Fitting a nanobody to a bacterial DUF1905 protein

How do you cover a patch of exposed aromatic rings without stranding the charged and polar groups around it? That was the problem posed by a bacterial DUF1905 domain-containing protein, whose strands presented tryptophans and phenylalanines among serines and lysines. Rings reward close packing, while polar groups that lose their water need new partners.

The target sequence: MQTSSSHEAHSFGFTGEVWRWESEKASWFFVTLPIETAEQIRFFFPLRRGFGSIPVQVQIGSSCWKTSIFPDKKSGSFILPLKAPVRTKEGFGEGDDISVEVTVSP

The starting nanobody: QVQLQESGGGLVQAGGSLRLSCAVSGITFSDYDMYWYRQAPGKQRELVAIIDDKGSPFYADSAKGRFTISRDNTKNTVYLQMDNLKPEDTAVYYCNAEYGLDAYWGQGTQVTVSS

Predicted complex (target, then binder):
Amino acid sequence: MQTSSSHEAHSFGFTGEVWRWESEKASWFFVTLPIETAEQIRFFFPLRRGFGSIPVQVQIGSSCWKTSIFPDKKSGSFILPLKAPVRTKEGFGEGDDISVEVTVSP
Amino acid sequence: QVQLQESGGGLVQAGGSLRLSCAVSGITFSDYDMYWYRQAPGKQRELVAIIDDKGSPFYADSAKGRFTISRDNTKNTVYLQMDNLKPEDTAVYYCNAEYGLDAYWGQGTQVTVSS
């Protein structure tokens, strides 16, 4: 019944391929969390279900920043936006595989 | 005290248009990414559009080509122009402001699209 560690931040590591979303006036870059990672996030943070985006801290290489992950209906998972300063600093773009750590807080 | 107040919802015929507004107070609006979500009865809340602090928009597939997000930092307001509305767009629409780990939500505005 009791858990030994509750209501603390938890980190989730994964790899994913960077993909690009484009419109006439903007490009956005994302990685989709693996479904297993999304299921773990939902399990550890059930109070965040149904509220849309989840605020996270993200680590890729030497870059650490704060953003949100968004439910993605098509994959059943979350998508993570990858802003230009991080892509430039870490040297990745569309089609590259990246190793990501997301930290979710209660 | 942070407040997000949506307006502009209502009843509209299929094929029609609505413009939603979300007026924001109690934060430094220009620092925040702004979001529109919607939630239909019995469904999970889903992302519709994002506009970052630099004004760059993103659209979910359901909105792409029909909806336009914009912001006016002088009025602390984000907008969602919705064109060619369909019955499946019927939902409560919420605005959301996020910066770092801070997140704030509006109370929502009902959009109903009749066939």
């Amino acid at each position: 019944m009791q858990t030994s560690s509750s209501h603390e931040a938890h980190s989730f590591g994964f790899t994913g391929e960077v993909w690009r979303w484009e419109s006439e006036k903007a490009s956005w870059f994302f990685v989709t969390l693996p479904i297993e990672t999304a299921e773990q996030i939902r399990f550890f943070f059930p109070l965040r279900r149904g509220f849309g985006s989840i605020p996270v801290q993200v680590q890729i290489g030497s870059s650490c920043w704060k953003t949100s992950i968004f439910p993605d209906k098509k994959s059943g998972s979350f998508i993570l936006p990858l802003k230009a300063p991080v892509r430039t600093k870490e040297g990745f773009g569309e089609g590259d595989d990246i190793s990501v750590e997301v930290t979710v807080s209660p | 005290q942070v407040q997000l107040q949506e307006s502009g919802g209502g009843l509209v015929q299929a094929g029609g248009s609505l413009r939603l507004s979300c007026a924001v107070s109690g934060i430094t609006f220009s620092d925040y990414d702004m979001y529109w979500y919607r939630q239909a009865p019995g469904k999970q809340r889903e992302l519709v559009a994002i506009i970052d602090d630099k004004g760059s928009p993103f659209y979910a597939d359901s909105a792409k080509g029909r909806f336009t997000i914009s912001r006016d930092n002088t009025k602390n307001t984000v907008y969602l122009q919705m064109d060619n509305l369909k019955p499946e767009d019927t939902a409560v629409y919420y605005c959301n402001a996020e910066y770092g780990l801070d997140a704030y939500w509006g109370q929502g505005t009902q959009v109903t699209v009749s066939s």

All structures and binding outcomes here were computed, and none was measured. Residues are numbered sequentially along each chain, not by an antibody scheme, and those of the target are always labelled as such. Each mutant was built on the working design, the best so far, and compared with it.

The first mutant combined Tyr59→Met in CDR2 with Leu101→Tyr in CDR3. Tyr59 lay against target Trp21 and made a backbone hydrogen bond to it, while Leu101 touched target Pro55 and Lys66. Predicted affinity was higher, and both mutations entered the working design. Met59 kept the old contacts, and Tyr101 added target Val56. The broader ring may have covered the strand better, though neither mutation was tested alone.

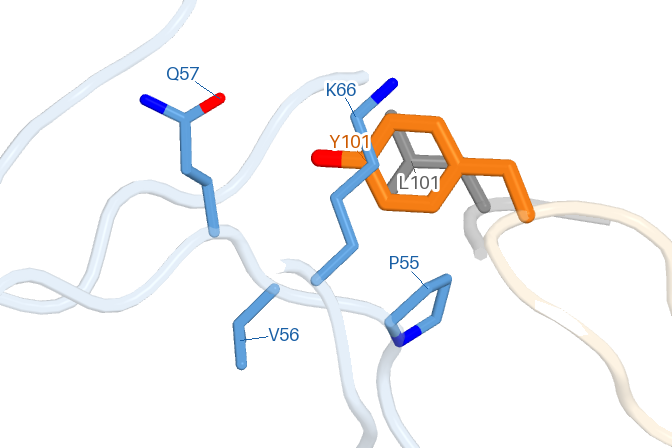
Leu101→Tyr beside target Pro55, Val56 and Lys66, with the old side chain gray, the new one orange and target residues blue. Each close-up shows one of several predicted models, with close polar atoms joined by dashes; the text follows the consensus of the predictions, so the two can differ.

Asp52→Met and Ser56→Gly changed two neighbors of target Trp28, which Asp52 leaned on and Ser56 hydrogen-bonded. The pair was predicted to impair binding severely. No reliable complex emerged, so any explanation is tentative, but glycine removed a hydroxyl and may have loosened CDR2.

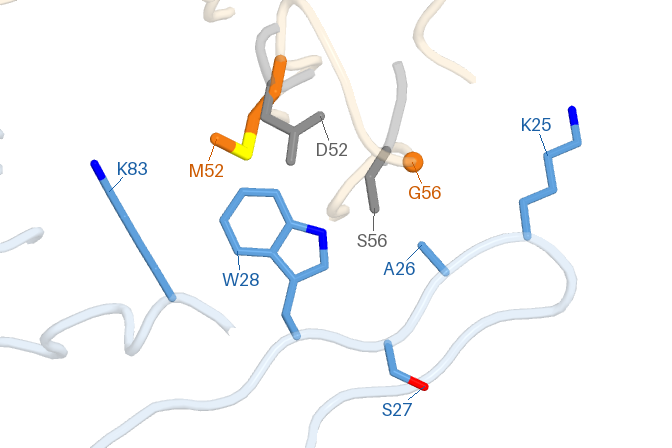
Ser56→Gly and Asp52→Met near target Ala26, Trp28 and Lys83.

Next came Pro57→Asp with Tyr101→Lys. Pro57 touched target Ala26 and bonded to target Trp28 through its backbone, while Tyr101 covered target Pro55, Val56 and Lys66. Predicted affinity was far lower, and the nanobody could not be placed with confidence. Losing proline's rigidity or bringing a positive charge near target Lys66 could each have contributed.

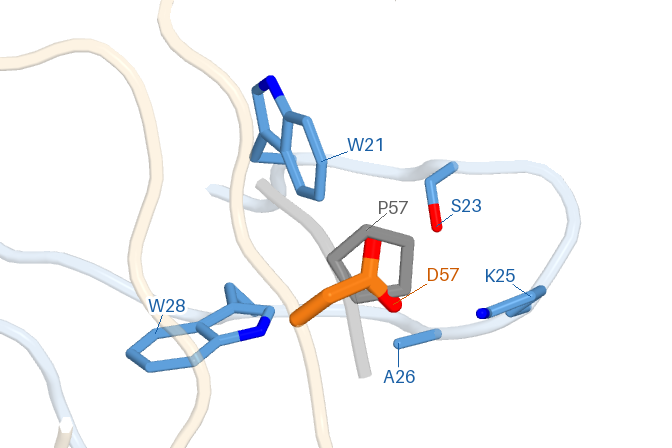
Pro57→Asp near target Lys25, Ala26 and Trp28.

Asp33→Pro replaced a CDR1 residue salt-bridged to target Lys83, and Phe58→Leu replaced a ring nestled among target Trp21, Trp28 and Phe30. The combination was computed to be strongly unfavorable, with no trustworthy structure to inspect. Proline could not supply the charge, and leucine probably filled the aromatic cluster less well.

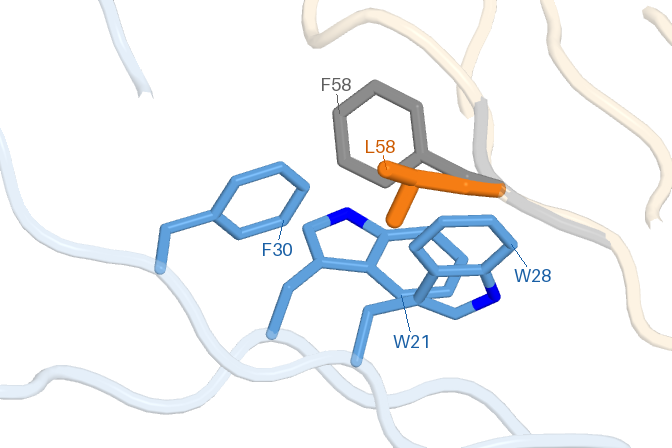
Phe58→Leu, overlaid on the working design's pose, with target Trp21, Trp28 and Phe30.

Another mutant paired Tyr35→Met, at a CDR1 contact with target Phe70, and Phe58→Tyr, within that same aromatic cluster. The modelled interface improved greatly, and this became the working design. Met35 still met target Phe70, while Tyr58 kept its aromatic neighbors and also reached target Ile79.

Elsewhere, Tyr37 gained contact with target Pro71 and lost a hydrogen bond to target Ser53. Asp52 formed a salt bridge to target Lys83, and Ser56 traded its hydrogen bond with target Trp28 for packing. A flexible methionine and a slightly longer aromatic side chain may together have let the whole face settle differently.

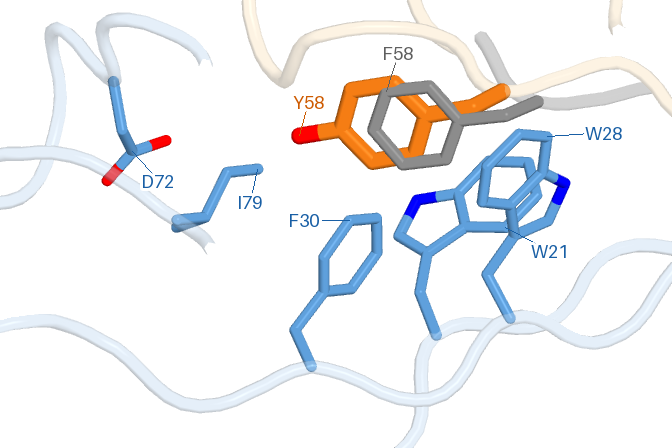
Phe58→Tyr among target Trp21, Trp28, Phe30 and Ile79.

Asp52→Tyr was then tried with Tyr101→Lys. Asp52 now engaged both target Trp28 and Lys83, and Tyr101 still lay beside target Lys66. Predicted affinity was much lower, and the binding geometry was uncertain. Electrostatics offered a plausible reason, since the mutant removed an acid near one target lysine and added a base near another.

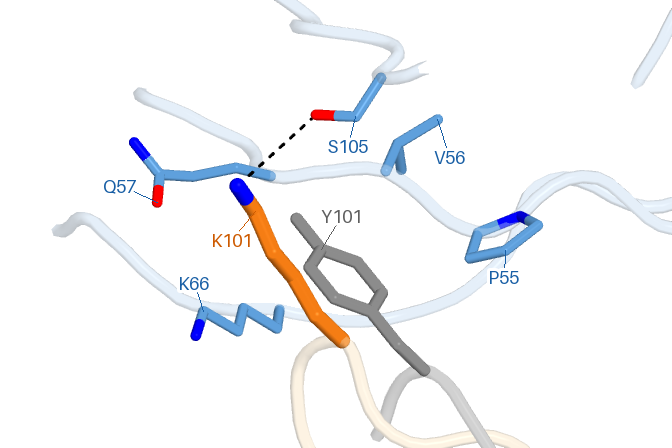
Tyr101→Lys beside target Pro55, Val56 and Lys66.

Ile50→Tyr and Tyr58→Leu moved a ring from one CDR2 position to another. Ile50 had spanned target Trp28 and Phe70, and Tyr58 had occupied the aromatic cluster. The exchange was computed to be highly unfavorable and gave no dependable pose. Tyrosine may have crowded the first site while leucine underfilled the second.

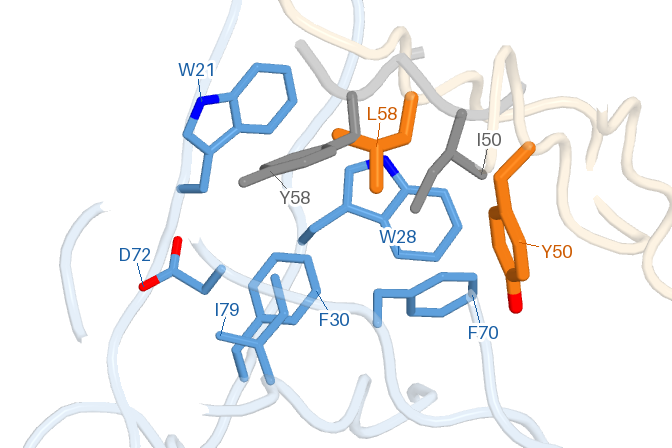
Tyr58→Leu and Ile50→Tyr with target Trp21, Trp28, Phe30 and Phe70.

The same two residues, facing the same target rings, were changed by Ile50→Leu and Tyr58→Trp. The modelled interface deteriorated sharply. Leu50 no longer reached target Phe70, and Trp58 kept the aromatic contacts but missed target Ile79. Also gone were Tyr37's contact with target Pro71, Asp52's salt bridge and Met59's backbone hydrogen bond. Shape apparently mattered even when side chains stayed in the same chemical family.

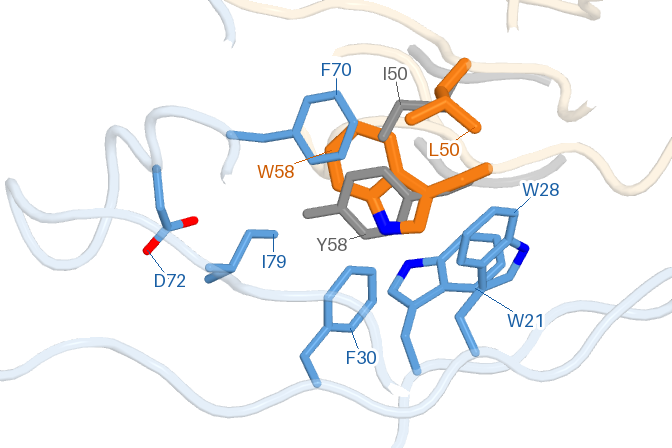
Tyr58→Trp and Ile50→Leu with target Trp28, Phe70 and Ile79.

Tyr58→Asn and Tyr101→Asp put small polar groups in place of the rings at the aromatic cluster and beside target Lys66. Together they were predicted to impair binding greatly. Without a credible pose, one can only infer that any attraction between aspartate and lysine failed to repay the lost packing.

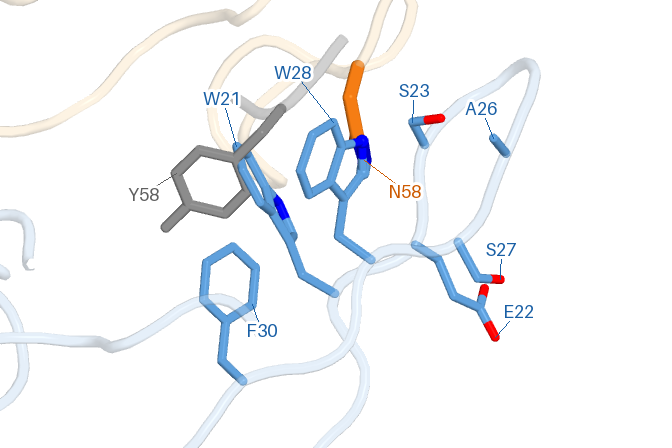
Tyr58→Asn near target Trp21, Trp28 and Phe30.

Tyr58→Gln with Tyr101→Ser replaced the same tyrosines, at target Trp28 and Pro55 respectively. Predicted affinity was again far lower, and the arrangement of the chains was unresolved. Both new residues could form hydrogen bonds, but they probably offered too little surface to stand in for rings.

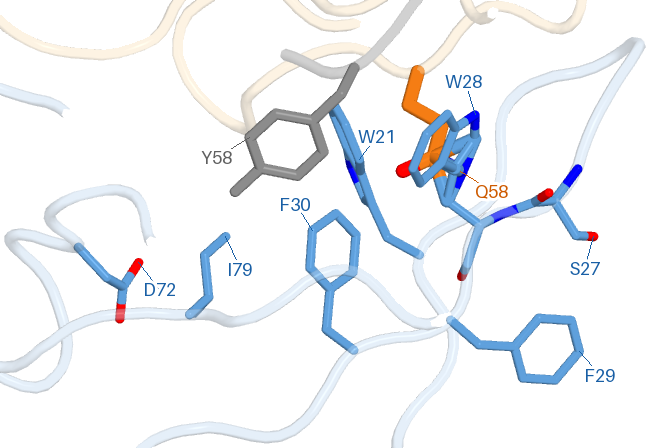
Tyr58→Gln near target Trp21, Trp28, Phe30 and Ile79.

Within CDR3, Asn96→His changed a residue that only grazed target Ser53, while Tyr101→Phe took the hydroxyl off the ring over target Pro55, Val56 and Lys66. The modelled interface deteriorated badly. Local contacts were unchanged, yet Tyr37, Asp52 and Ser56 lost their respective interactions with target Pro71, Lys83 and Trp28. A shift in how the nanobody sat was possible, but the contacts did not reveal its cause.

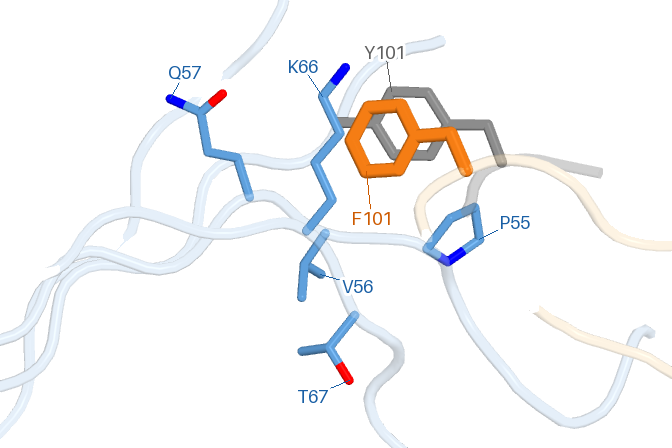
Tyr101→Phe beside target Pro55, Val56 and Lys66.

Asp52→Ile and Ser56→Asn altered two residues resting on target Trp28, the first also paired with target Lys83. This was computed to be very unfavorable. Ile52 retained the packing without the salt bridge, Asn56 merely brushed target Lys25 through Trp28, and Ile50 lost touch with target Trp28. Both the missing charge and the looser fit may have counted.

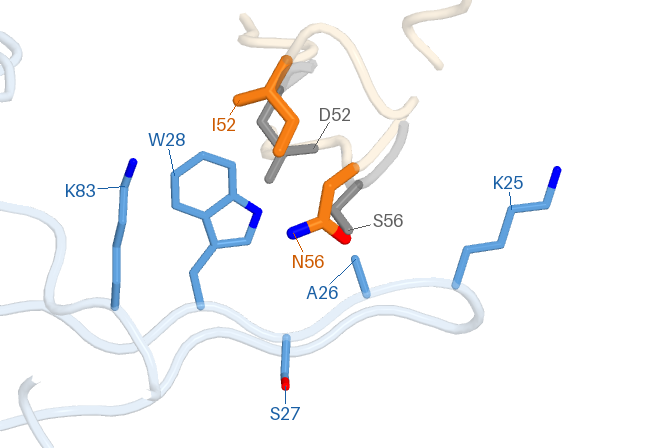
Ser56→Asn and Asp52→Ile near target Lys25, Trp28 and Lys83.

Met35→Tyr restored the original residue against target Phe70, and Glu98→Asp shortened an acid that hydrogen-bonded to target Ser53 and Ser68. Predicted affinity came out much lower. Asp98 reached only target Ser68, and although Tyr101 gained a bond to the backbone of target Gln57, the contacts that Tyr37, Asp52 and Ser56 had acquired earlier disappeared. The shorter acid, the bulkier ring or both may have unseated the interface.

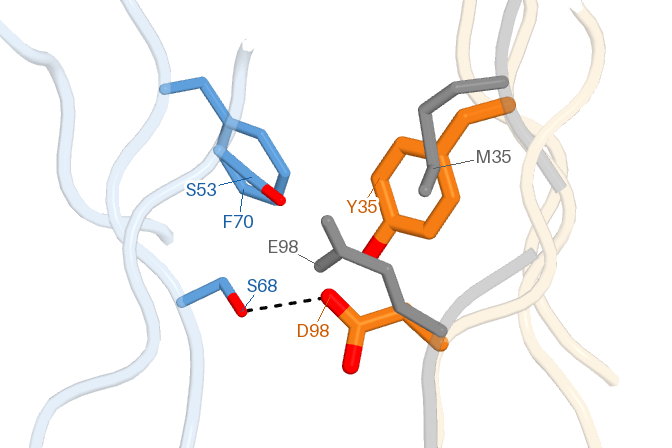
Glu98→Asp and Met35→Tyr with target Ser53, Ser68 and Phe70.

Tyr58→Asn, at the aromatic cluster, was next combined with Tyr101→Ile, at the patch around target Pro55. The mutations were predicted to impair binding heavily, leaving no convincing complex. Keeping position 101 hydrophobic was apparently not enough with both rings gone.

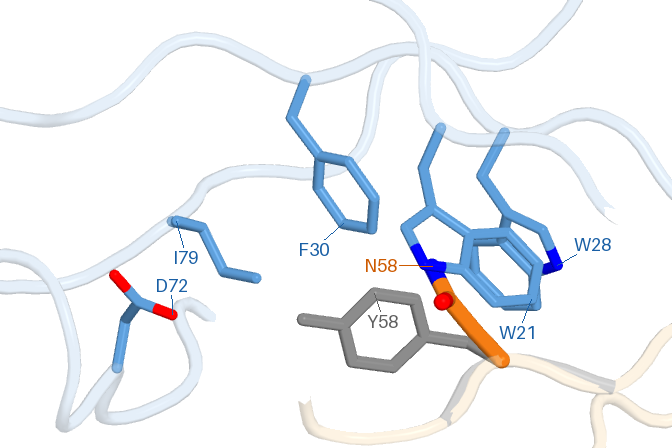
Tyr58→Asn, overlaid on the working design's pose, with target Trp21, Trp28, Phe30 and Ile79.

Met59→Tyr reverted the residue that packed and hydrogen-bonded against target Trp21, while Tyr101→Glu replaced the ring on target Pro55, Val56 and Lys66. Predicted affinity was lower. Glu101 formed a salt bridge with target Lys66 but gave up the other two neighbors. Tyr59 lacked the backbone bond, and Asp61 lost a salt bridge to target Lys74. The new charge pair seemingly could not cover these losses.

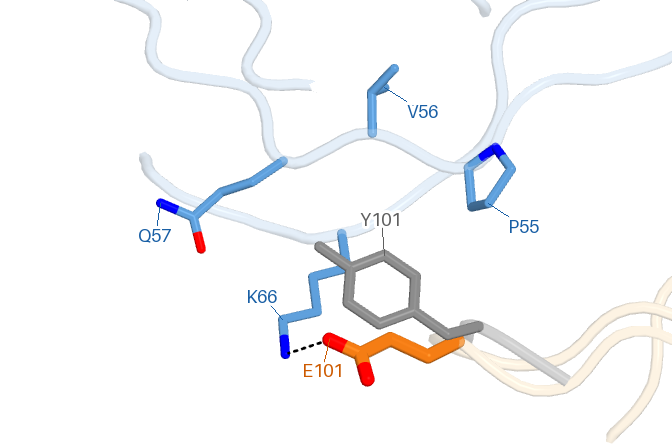
Tyr101→Glu beside target Pro55, Val56 and Lys66.

Met59→Tyr was also paired with Tyr101→Phe, again at target Trp21 and the target Pro55 patch. The result was computed to be unfavorable. Phe101 preserved the ring's contacts, while Tyr59 again lacked the backbone bond. Tyrosine had made that bond in the starting design, so its effect probably depended on context. The setback was smaller than when Phe101 accompanied His96, hinting that histidine had contributed there.

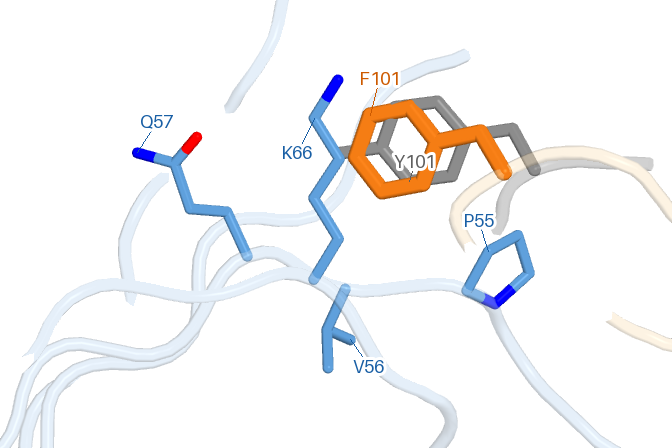
Tyr101→Phe with target Pro55, Val56, Gln57 and Lys66.

Ser56→Leu and Tyr58→Asn enlarged one side chain touching target Trp28 and shrank another. Predicted affinity was far lower, with no well-defined pose. Extra hydrophobic bulk at position 56 presumably could not replace a ring inside the cluster.

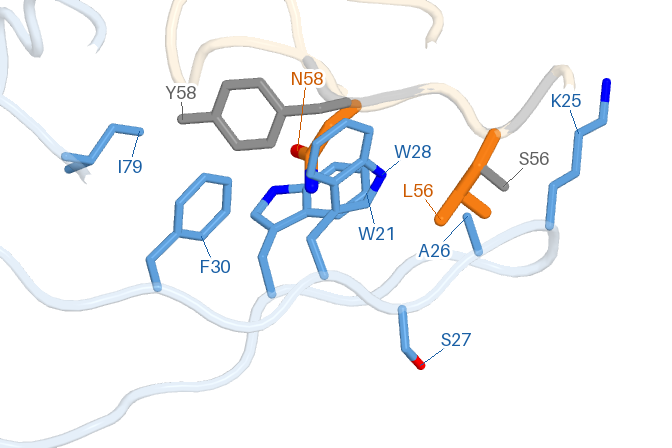
Tyr58→Asn and Ser56→Leu, overlaid on the working design's pose, with target Trp21, Trp28 and Phe30.

The best design overall carried Tyr35→Met, Phe58→Tyr, Tyr59→Met and Leu101→Tyr. Its interface was modelled with confidence, and its predicted affinity was far higher than that of the starting nanobody.

Its sequence: QVQLQESGGGLVQAGGSLRLSCAVSGITFSDYDMMWYRQAPGKQRELVAIIDDKGSPYMADSAKGRFTISRDNTKNTVYLQMDNLKPEDTAVYYCNAEYGYDAYWGQGTQVTVSS

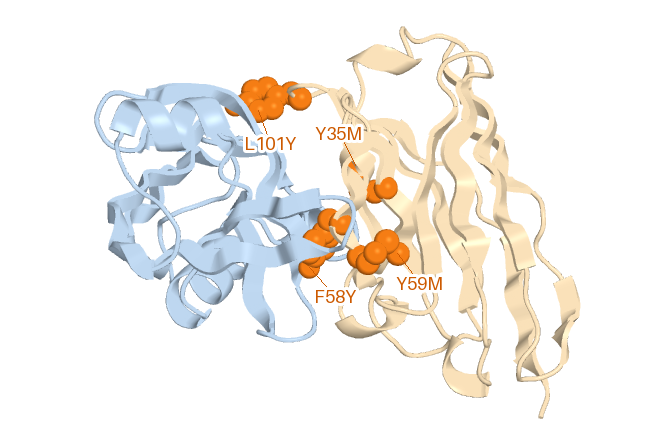
The final complex, with the target pale blue, the nanobody pale orange and the mutated side chains as orange spheres.

For this target, the predictions favored a closely fitted CDR2: tyrosine at 58 among target Trp21, Trp28, Phe30 and Ile79, isoleucine at 50 spanning target Trp28 and Phe70, a small serine at 56, and backbone hydrogen bonds from Pro57 and Met59. Hydrophobic Met35 and Leu47 covered target Phe70, and tyrosine at 101 covered the strand around target Pro55. The preferred polar contacts were Glu98 reaching target Ser53 and Ser68, Tyr37 bonding to the backbone of target Ser53, and acids at 46, 52 and 61 pairing with target Lys73, Lys83 and Lys74.

The predictions disfavored mutants that removed or enlarged the ring at 58, reshaped Ile50, neutralized Asp52, shortened Glu98 or placed lysine at 101. Because mutations always came in pairs, these preferences remain inferences, but they point to a binder that matches the shape of the target's rings and keeps acids within reach of the surrounding lysines.